# Substitutions in a nanobody against a Streptomyces alpha-L-rhamnosidase C-terminal domain-containing protein

Target sequence: MNQTAESVGYRQLEIAPAVVGDLSHASGSYRTPQGVVSSAWNKDDRGRLTLKVGVPVGSTALVRVPADPQDHVTAHGSSRPTSEGRTADTANYRVGAGRYTFTVG

Starting nanobody (VHH), numbered sequentially along the chain: QVQLQESGGGLVQAGGSLRLSCAASGSISTALFLGWYRQAPGKLRELVAAIIFGGAIKYADSVKGRFTISRDNAKNTVYLQMNSLKAEDTAVYYCNAVLARSGRVRDYWGQGTQVTVSS

Predicted structure:
């Protein structure tokens, strides 16, 4: 099974025919030879991103966090994420096995 | 400001195939969510397929095995390959992208493309 768990939620649903409320969170997972990789994101009242990633034992991951150059990014989790620099639209972190949280704001 | 434009809709016989495209005016490589929704007359808009940040893919049960979502980041385009089409697939199909820009998460929608499946 390529996907084991998914959720989609809307913060606000407008009843007006042509308008769908903003998506406020989503999550998914998929299997690799080393185990399940998971990711989830949500936005807060101010529209700021929280991103959570789960990496199976025996794996490392490069997490490309959506962020503009002037955005503040915090990164923490089971071990200390290693910054691998920024691009015009990402802040990049290498992480080992575990669970990690990134906030952008 | 990101604009999304769907194309590839049209009239097709049941059992046939169509490929929808959704061209974005900006990068989708870091998208938090890329999705296709559809809305048939008198029905609510429903999620058909999505790519979620990290690579997970979700399909509505009614389309599993028949539809495939994909993307080409170099062309900033999301695709929906629709095979074995049924009359029940007739709807306006909308492209959706959720992006983080300037520290804020925002939804973007296309205007929709009509798919009509005849028997």
């Amino acid at each position: 099974m390529n996907q084991t768990a998914e959720s989609v939620g809307y913060r606000q649903l407008e009843i007006a025919p042509a308008v769908v409320g903003d998506l406020s969170h989503a999550s998914g997972s998929y299997r690799t030879p080393q185990g399940v990789v998971s990711s989830a994101w949500n936005k807060d009242d101010r529209g700021r991103l929280t991103l959570k990633v789960g990496v199976p034992v025996g794996s490392t991951a490069l997490v490309r966090v959506p962020a503009d150059p002037q955005d503040h990014v915090t990164a923490h989790g089971s071990s200390r994420p290693t910054s691998e620099g920024r691009t015009a639209d990402t802040a990049n972190y290498r992480v080992g096995a575990g669970r990690y949280t990134f906030t952008v704001g | 400001q990101v604009q999304l434009q769907e194309s590839g809709g049209g009239l097709v016989q049941a059992g046939g195939s169509l490929r929808l495209s959704c061209a974005a005016s900006g990068s989708i490589s870091t998208a938090l969510f890329l999705g296709w929704y559809r809305q048939a007359p008198g029905k609510l808009r429903e999620l058909v397929a999505a790519i979620i940040f990290g690579g997970a893919i979700k399909y509505a049960d009614s389309v599993k095995g028949r539809f495939t979502i994909s993307r080409d980041n170099a062309k900033n385009t999301v695709y929906l390959q629709m095979n074995s089409l049924k009359a029940e697939d007739t709807a306006v199909y909308y492209c959706n992208a959720v992006l983080a820009r300037s520290g804020r998460v925002r939804d973007y929608w296309g205007q929709g493309t009509q798919v009509t499946v005849s028997s």

All structures here were computer models, and the binding outcomes were predicted from them rather than measured.

## L32V+A56N

The starting nanobody served as the template, meaning the best design so far. Its CDR1 residue L32 lay against target W41 and L49, with a backbone hydrogen bond to W41, while A56 in CDR2 rested on target G28 and S29. Predicted binding for this variant was severely impaired. No reliable pose emerged, so the damage could not be traced to either the shorter valine or the larger, polar asparagine.

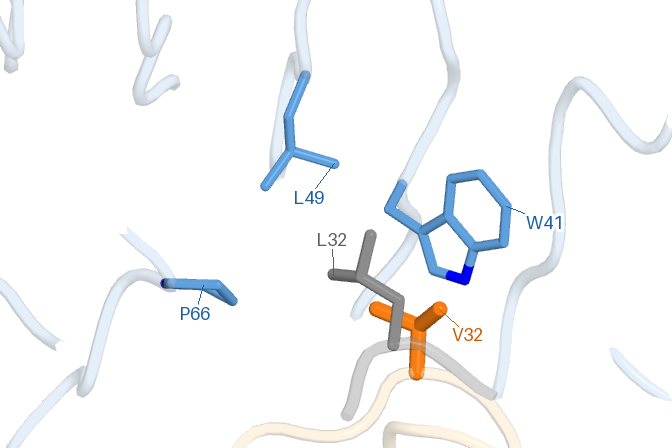
L32V beside target W41, L49 and P66, with the old side chain gray, the new one orange and target residues blue. Throughout, dashed lines are the polar contacts of just the one model drawn; the text counts only contacts that most of the models share.

## F53L

In CDR2, binder F53 packed against target L51 and P66 and hydrogen-bonded to S39 through its backbone. Introducing F53L lowered the predicted affinity. Leucine kept only the P66 contact, while binder A56 lost target G28 and binder V105 lost target W41. The smaller side chain probably could not span the hydrophobic patch that the ring had covered.

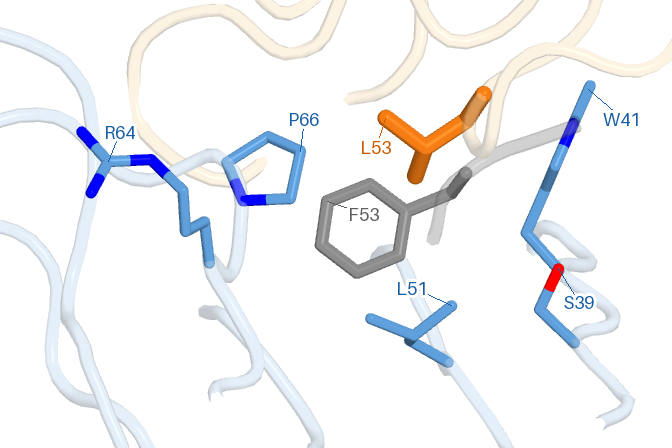
F53L with target S39, W41, L51, R64 and P66.

## S27A+F53T

Binder S27 in CDR1 only grazed target D89, whereas F53 held target S39, L51 and P66. Modeled binding strength was far lower than for the template, and the nanobody could not be placed with confidence. Losing the aromatic ring was a plausible cause, given F53L, although S27A may also have contributed.

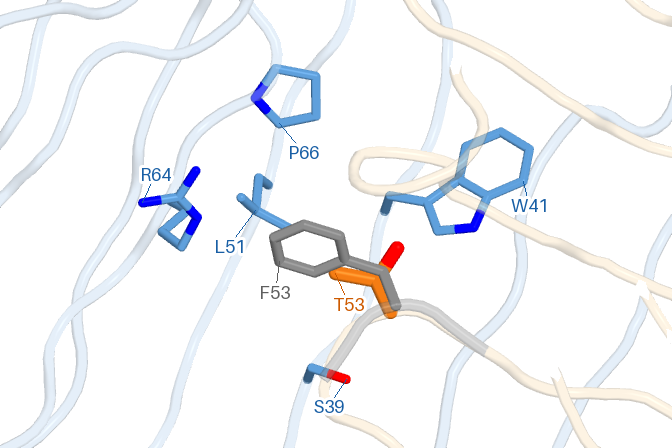
F53T overlaid on the template's pose, with target S39, W41, L51, R64 and P66.

## G103Q

The backbone of binder G103, in CDR3, hydrogen-bonded to target D71. Swapped into the template, G103Q impaired computed binding. The bond disappeared, and glutamine merely brushed target G47, R48, D71 and G105. Glycine permits backbone angles that other residues disfavor, which may have let the loop reach the aspartate.

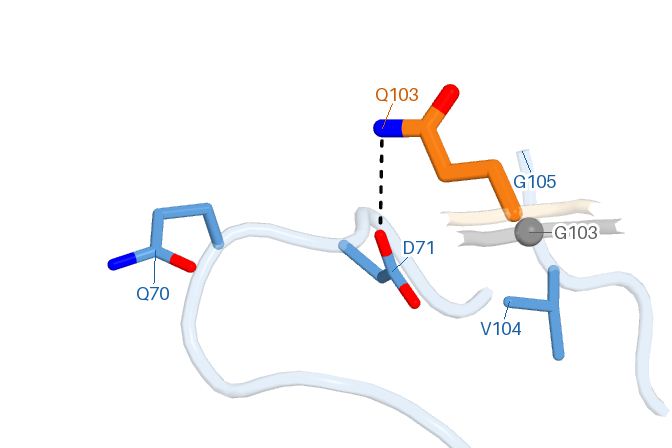
G103Q with target Q70, D71, V104 and G105.

## A100L

Binder A100 in CDR3 scarcely reached target L49 and P66. A100L was predicted to help binding, and the variant became the template. Leucine packed against both residues and also against target A67 and V104. Elsewhere, binder D107 gained a salt bridge with target K43, and binder S102 lost a hydrogen bond to target D68. The gain most likely came from filling a nonpolar recess too large for alanine.

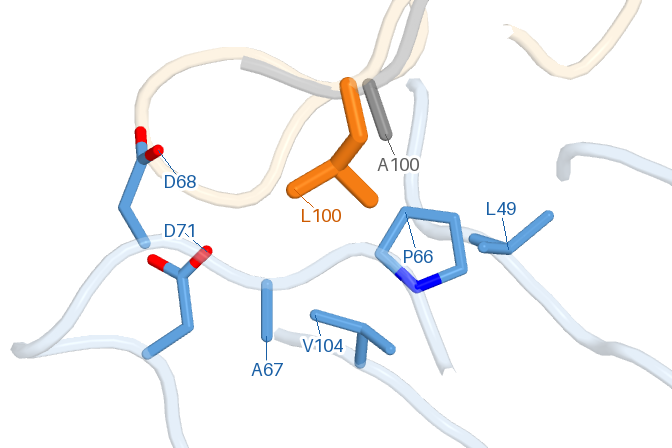
A100L with target L49, P66, A67, D68, D71 and V104.

## G54M+D107S

Binder G54 in CDR2 made a backbone hydrogen bond to target Y30. D107 in CDR3 bonded to the target L23 backbone and paired with K43, but also pressed against the like-charged D22. Predicted binding improved, and both substitutions were carried forward.

Methionine exchanged the Y30 bond for packing against target S39 and V53. Serine gave up the L23 and K43 interactions but hydrogen-bonded to D22, and binder V98 slipped off target L23. Added packing, relief of charge repulsion or both could have explained the gain.

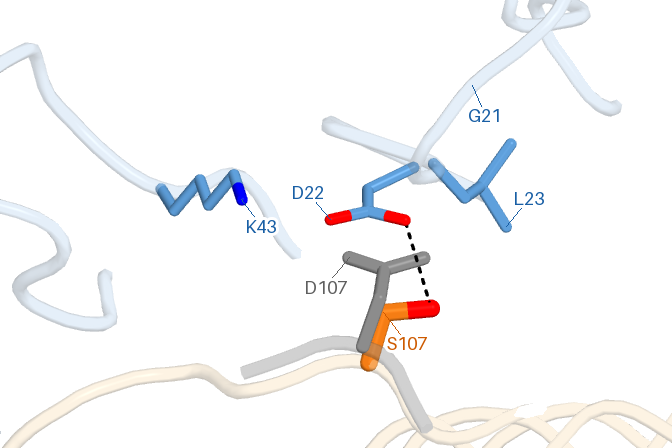
D107S with target G21, D22, L23 and K43.

## F53L in the updated template

Binder F53 still bridged target L51 and P66 and kept its backbone bond to S39. Introducing leucine again lowered the predicted affinity. This time it retained L51 alone, and a new contact between binder framework L44 and target V19 did not compensate. In each background leucine reached only one side of the patch, suggesting that hydrophobicity without the ring's breadth was insufficient.

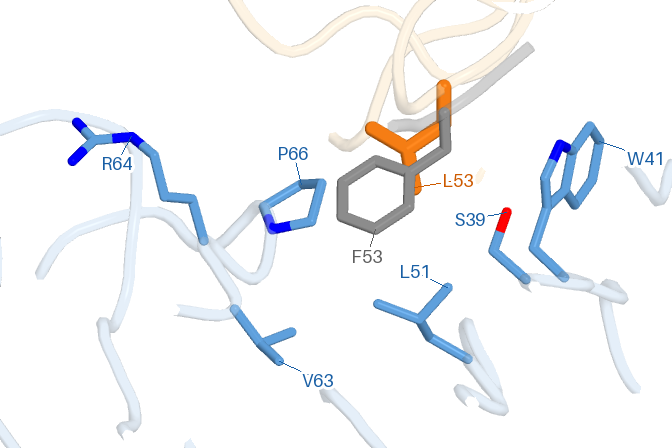
F53L with target S39, W41, L51, V63, R64 and P66.

## L32F+L100K

Binder L32 sat on target W41 and L49, and binder L100 lay among target L49, P66, A67 and V104. Computed binding strength fell far below the template's, with no trustworthy pose. Phenylalanine may have crowded W41, and lysine would have brought a charge into a nonpolar recess, but their effects could not be separated.

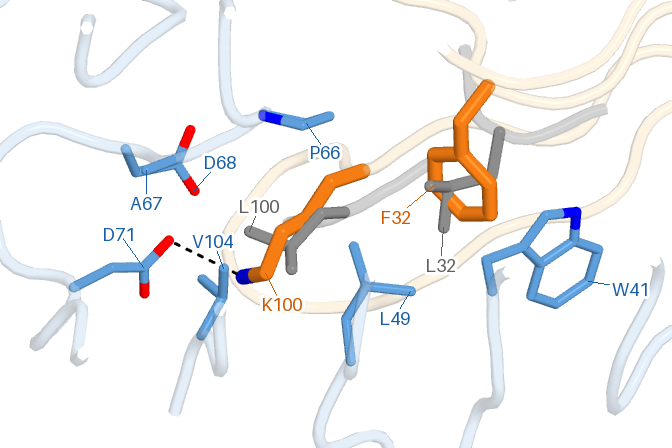
L100K and L32F with target W41, L49, P66, A67, D68, D71 and V104.

## V105N+S107G

In CDR3, binder V105 packed against target W41, K43 and L49 and shared a backbone-to-backbone hydrogen bond with G47. Binder S107 touched and hydrogen-bonded to target D22. Swapped into the template, the pair sharply impaired predicted binding, and the modeled placement became unreliable. Asparagine probably suited the largely hydrophobic site poorly, while glycine removed a hydroxyl and may have loosened the loop.

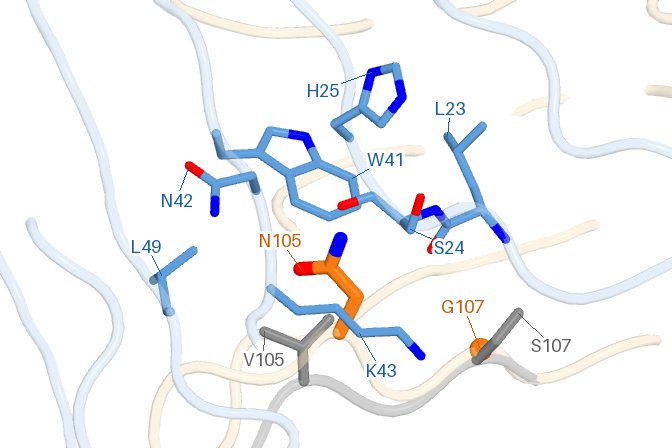
V105N and S107G overlaid on the template's pose, with target L23, H25, W41, K43 and L49.

## T30S

Binder T30 in CDR1 rested against target P66 and T90. T30S was essentially neutral for predicted binding, so the template kept threonine. Serine held P66 and traded T90 for a hydrogen bond to target D89. Binder L32 also reached target P66, and binder V98 regained target L23. The lost and gained interactions apparently balanced.

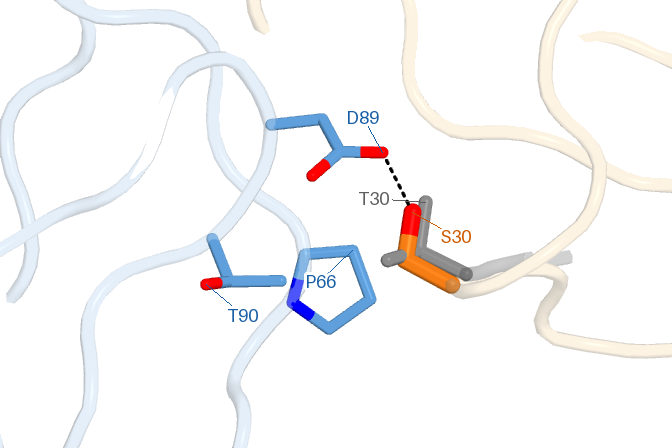
T30S with target P66, D89 and T90.

## F33W+A56G

In this template, binder F33 in CDR1 contacted target I15 and L23, and binder A56 contacted target L13 and G28. Modeled binding improved, and the variant became the template.

Tryptophan lay across target V8, L23 and A26. Glycine hardly touched target S29 and Y30, but its neighbor, binder G55, gained a backbone-to-backbone hydrogen bond with S29. Binder M54 moved from target S39 to V63, binder V98 picked up target L23, and binder S107 lost its bond to target D22. The larger ring may have covered more nonpolar surface, and removing the methyl may have let CDR2 approach the target strand. Neither substitution was tested alone.

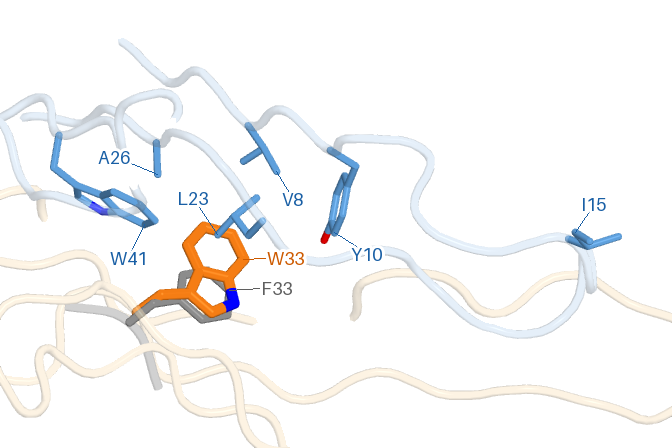
F33W with target V8, Y10, I15, L23, A26 and W41.

## V98Y

Binder V98 in CDR3 packed against target L23 and W41. Introducing V98Y left the predicted affinity about the same, and it was not adopted. Tyrosine kept both contacts and added a hydrogen bond to the L23 backbone, while binder framework Y37 reached target V20. The site seemed to have room for a ring, but the extra contacts brought no evident benefit.

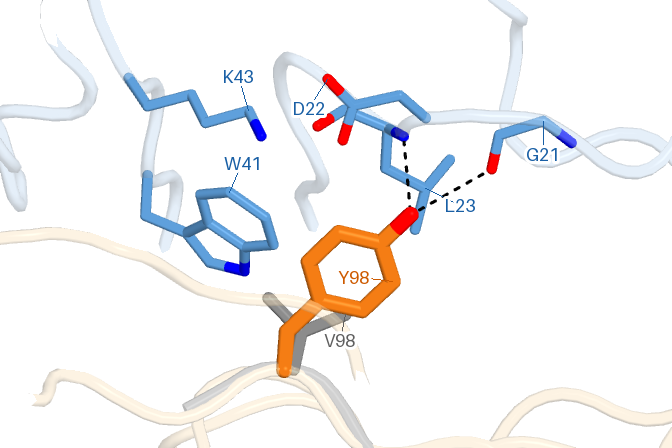
V98Y with target G21, D22, L23, W41 and K43.

## T30F+L100S

Binder T30 touched target P66 and T90, and binder L100 filled the recess at target L49, P66, A67 and V104. Predicted binding strength was lower than for the template. Phenylalanine extended its contacts to target R64 and D89, but serine only skimmed the recess. Binder S27 lost a hydrogen bond to target D89, and binder V105 lost target W41. Emptying the recess was a likely cause, consistent with A100L, though T30F could have shared responsibility.

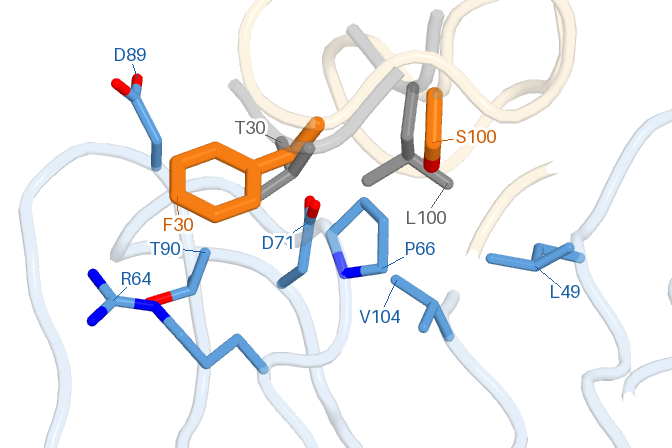
T30F and L100S with target L49, R64, P66, D89, T90 and V104.

## S107W

Binder S107 now simply rested against target D22. Swapped into the template, S107W impaired computed binding. Tryptophan packed against target D22 and L23 and hydrogen-bonded to the L23 backbone, yet binder V105 lost target W41. The bulky ring may have displaced CDR3, costing more than its local contacts returned.

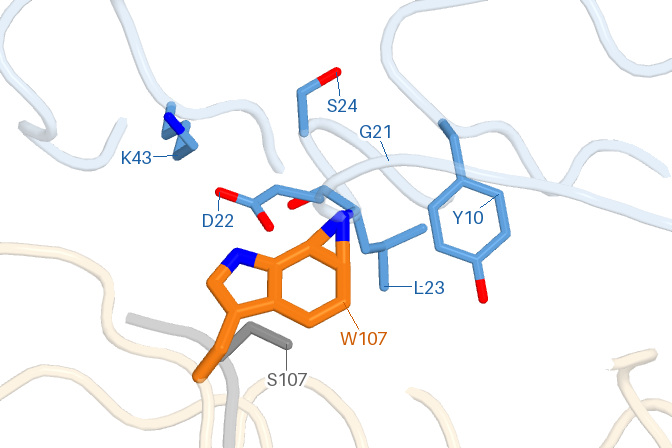
S107W with target Y10, G21, D22, L23, S24 and K43.

## K58L+V98F

Binder K58 in CDR2 lay against target V8, and binder V98 against target L23 and W41. Together, the substitutions were predicted to hinder binding. Leucine contacted target I15 in place of V8, while phenylalanine kept valine's partners and added target D22. Unlike the tolerated tyrosine, it had no hydroxyl to offer this polar neighborhood, but the contacts did not clearly explain the decline or single out either substitution.

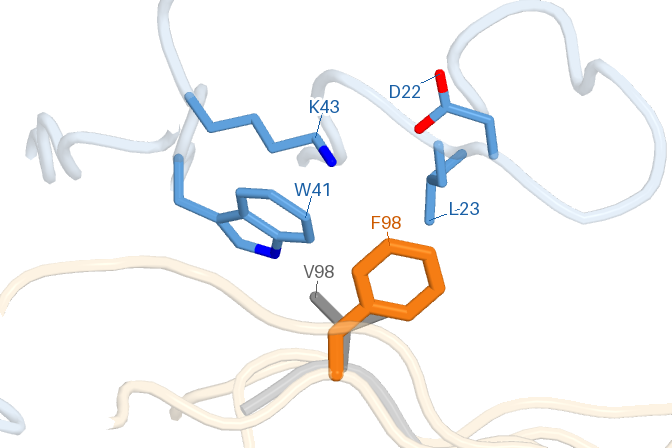
V98F with target D22, L23, W41 and K43.

## G56E

Binder G56 made only glancing contact with target S29 and Y30. Predicted binding for the G56E variant was impaired. Glutamate packed against target G28 and S29 and hydrogen-bonded to the S29 backbone, and binder T30 gained target D89. However, the backbone pairing of binder G55 with S29 was lost. A side chain here probably interfered with the close approach of the two backbones, which also fitted the earlier results with glycine and asparagine.

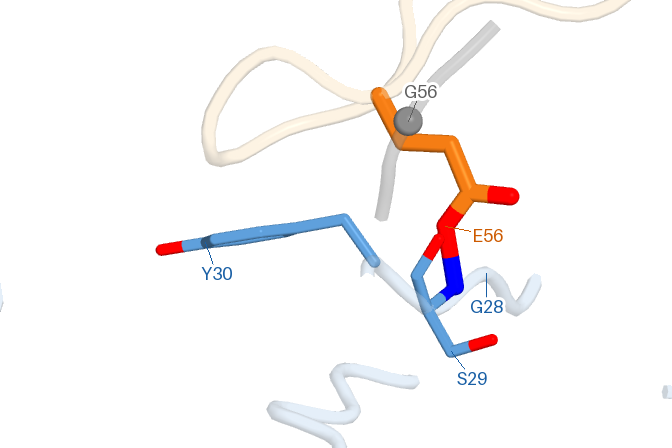
G56E with target G28, S29 and Y30.

## K58H+L100V

Binder K58 touched target V8, and binder L100 occupied the recess at target L49, P66, A67 and V104. The pair was about neutral for predicted binding and was not adopted. Histidine only grazed target T4, while valine kept L49 and P66 but fell short of A67 and V104. Binder S107 recovered its bond to target D22, and binder V105 lost target W41. A smaller branched hydrophobe thus seemed adequate in the recess, at least alongside K58H.

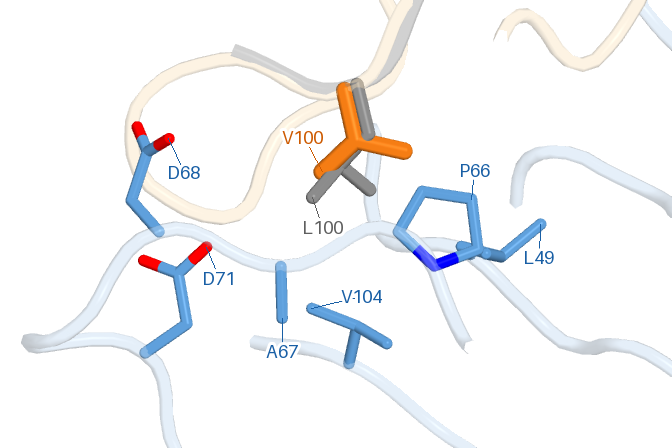
L100V with target L49, P66, A67, D68, D71 and V104.

## The final design

The best design carried F33W+G54M+A56G+A100L+D107S. It was predicted to bind far better than the starting nanobody, with a confidently modeled interface.

Final sequence: QVQLQESGGGLVQAGGSLRLSCAASGSISTALWLGWYRQAPGKLRELVAAIIFMGGIKYADSVKGRFTISRDNAKNTVYLQMNSLKAEDTAVYYCNAVLLRSGRVRSYWGQGTQVTVSS

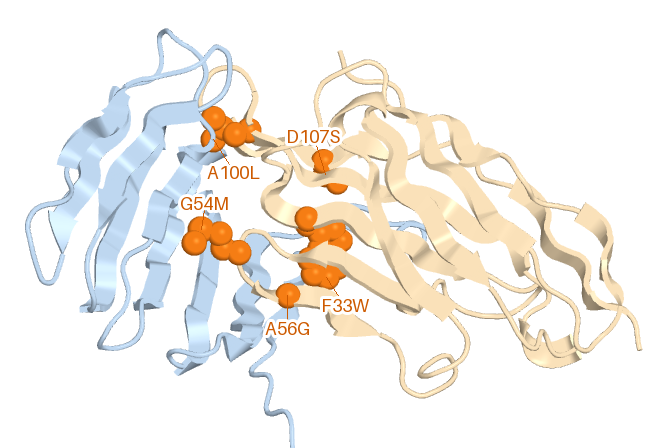
The whole final complex, with the target pale blue, the binder pale orange and side chains that differ from the start as orange spheres.

## What the predictions favored for this target

The predictions favored hydrophobic coverage of the target surface around W41, L49, L51 and P66. The clearest preferences were for phenylalanine over leucine at binder position 53 and for leucine over alanine at 100, where valine also appeared acceptable. Binder L32 and V105 shared the target W41–L49 patch, and variants replacing them fared very poorly, although always with a second substitution. Binder W33, over target V8, L23 and A26, and binder M54, against target V53 and V63, extended the coverage, each as part of a favorable pair.

Around this core, the models favored glycine at binder positions 56 and 103, probably to support backbone bonds to target S29 and D71, and a small, uncharged serine at 107 beside target D22. Binder positions 30 and 98 tolerated serine and tyrosine, respectively. The changes to avoid, by these predictions, were loss of the ring at 53, long side chains at 56 or 103, bulk at 107 and, less certainly, polar or charged residues at 100 and 105.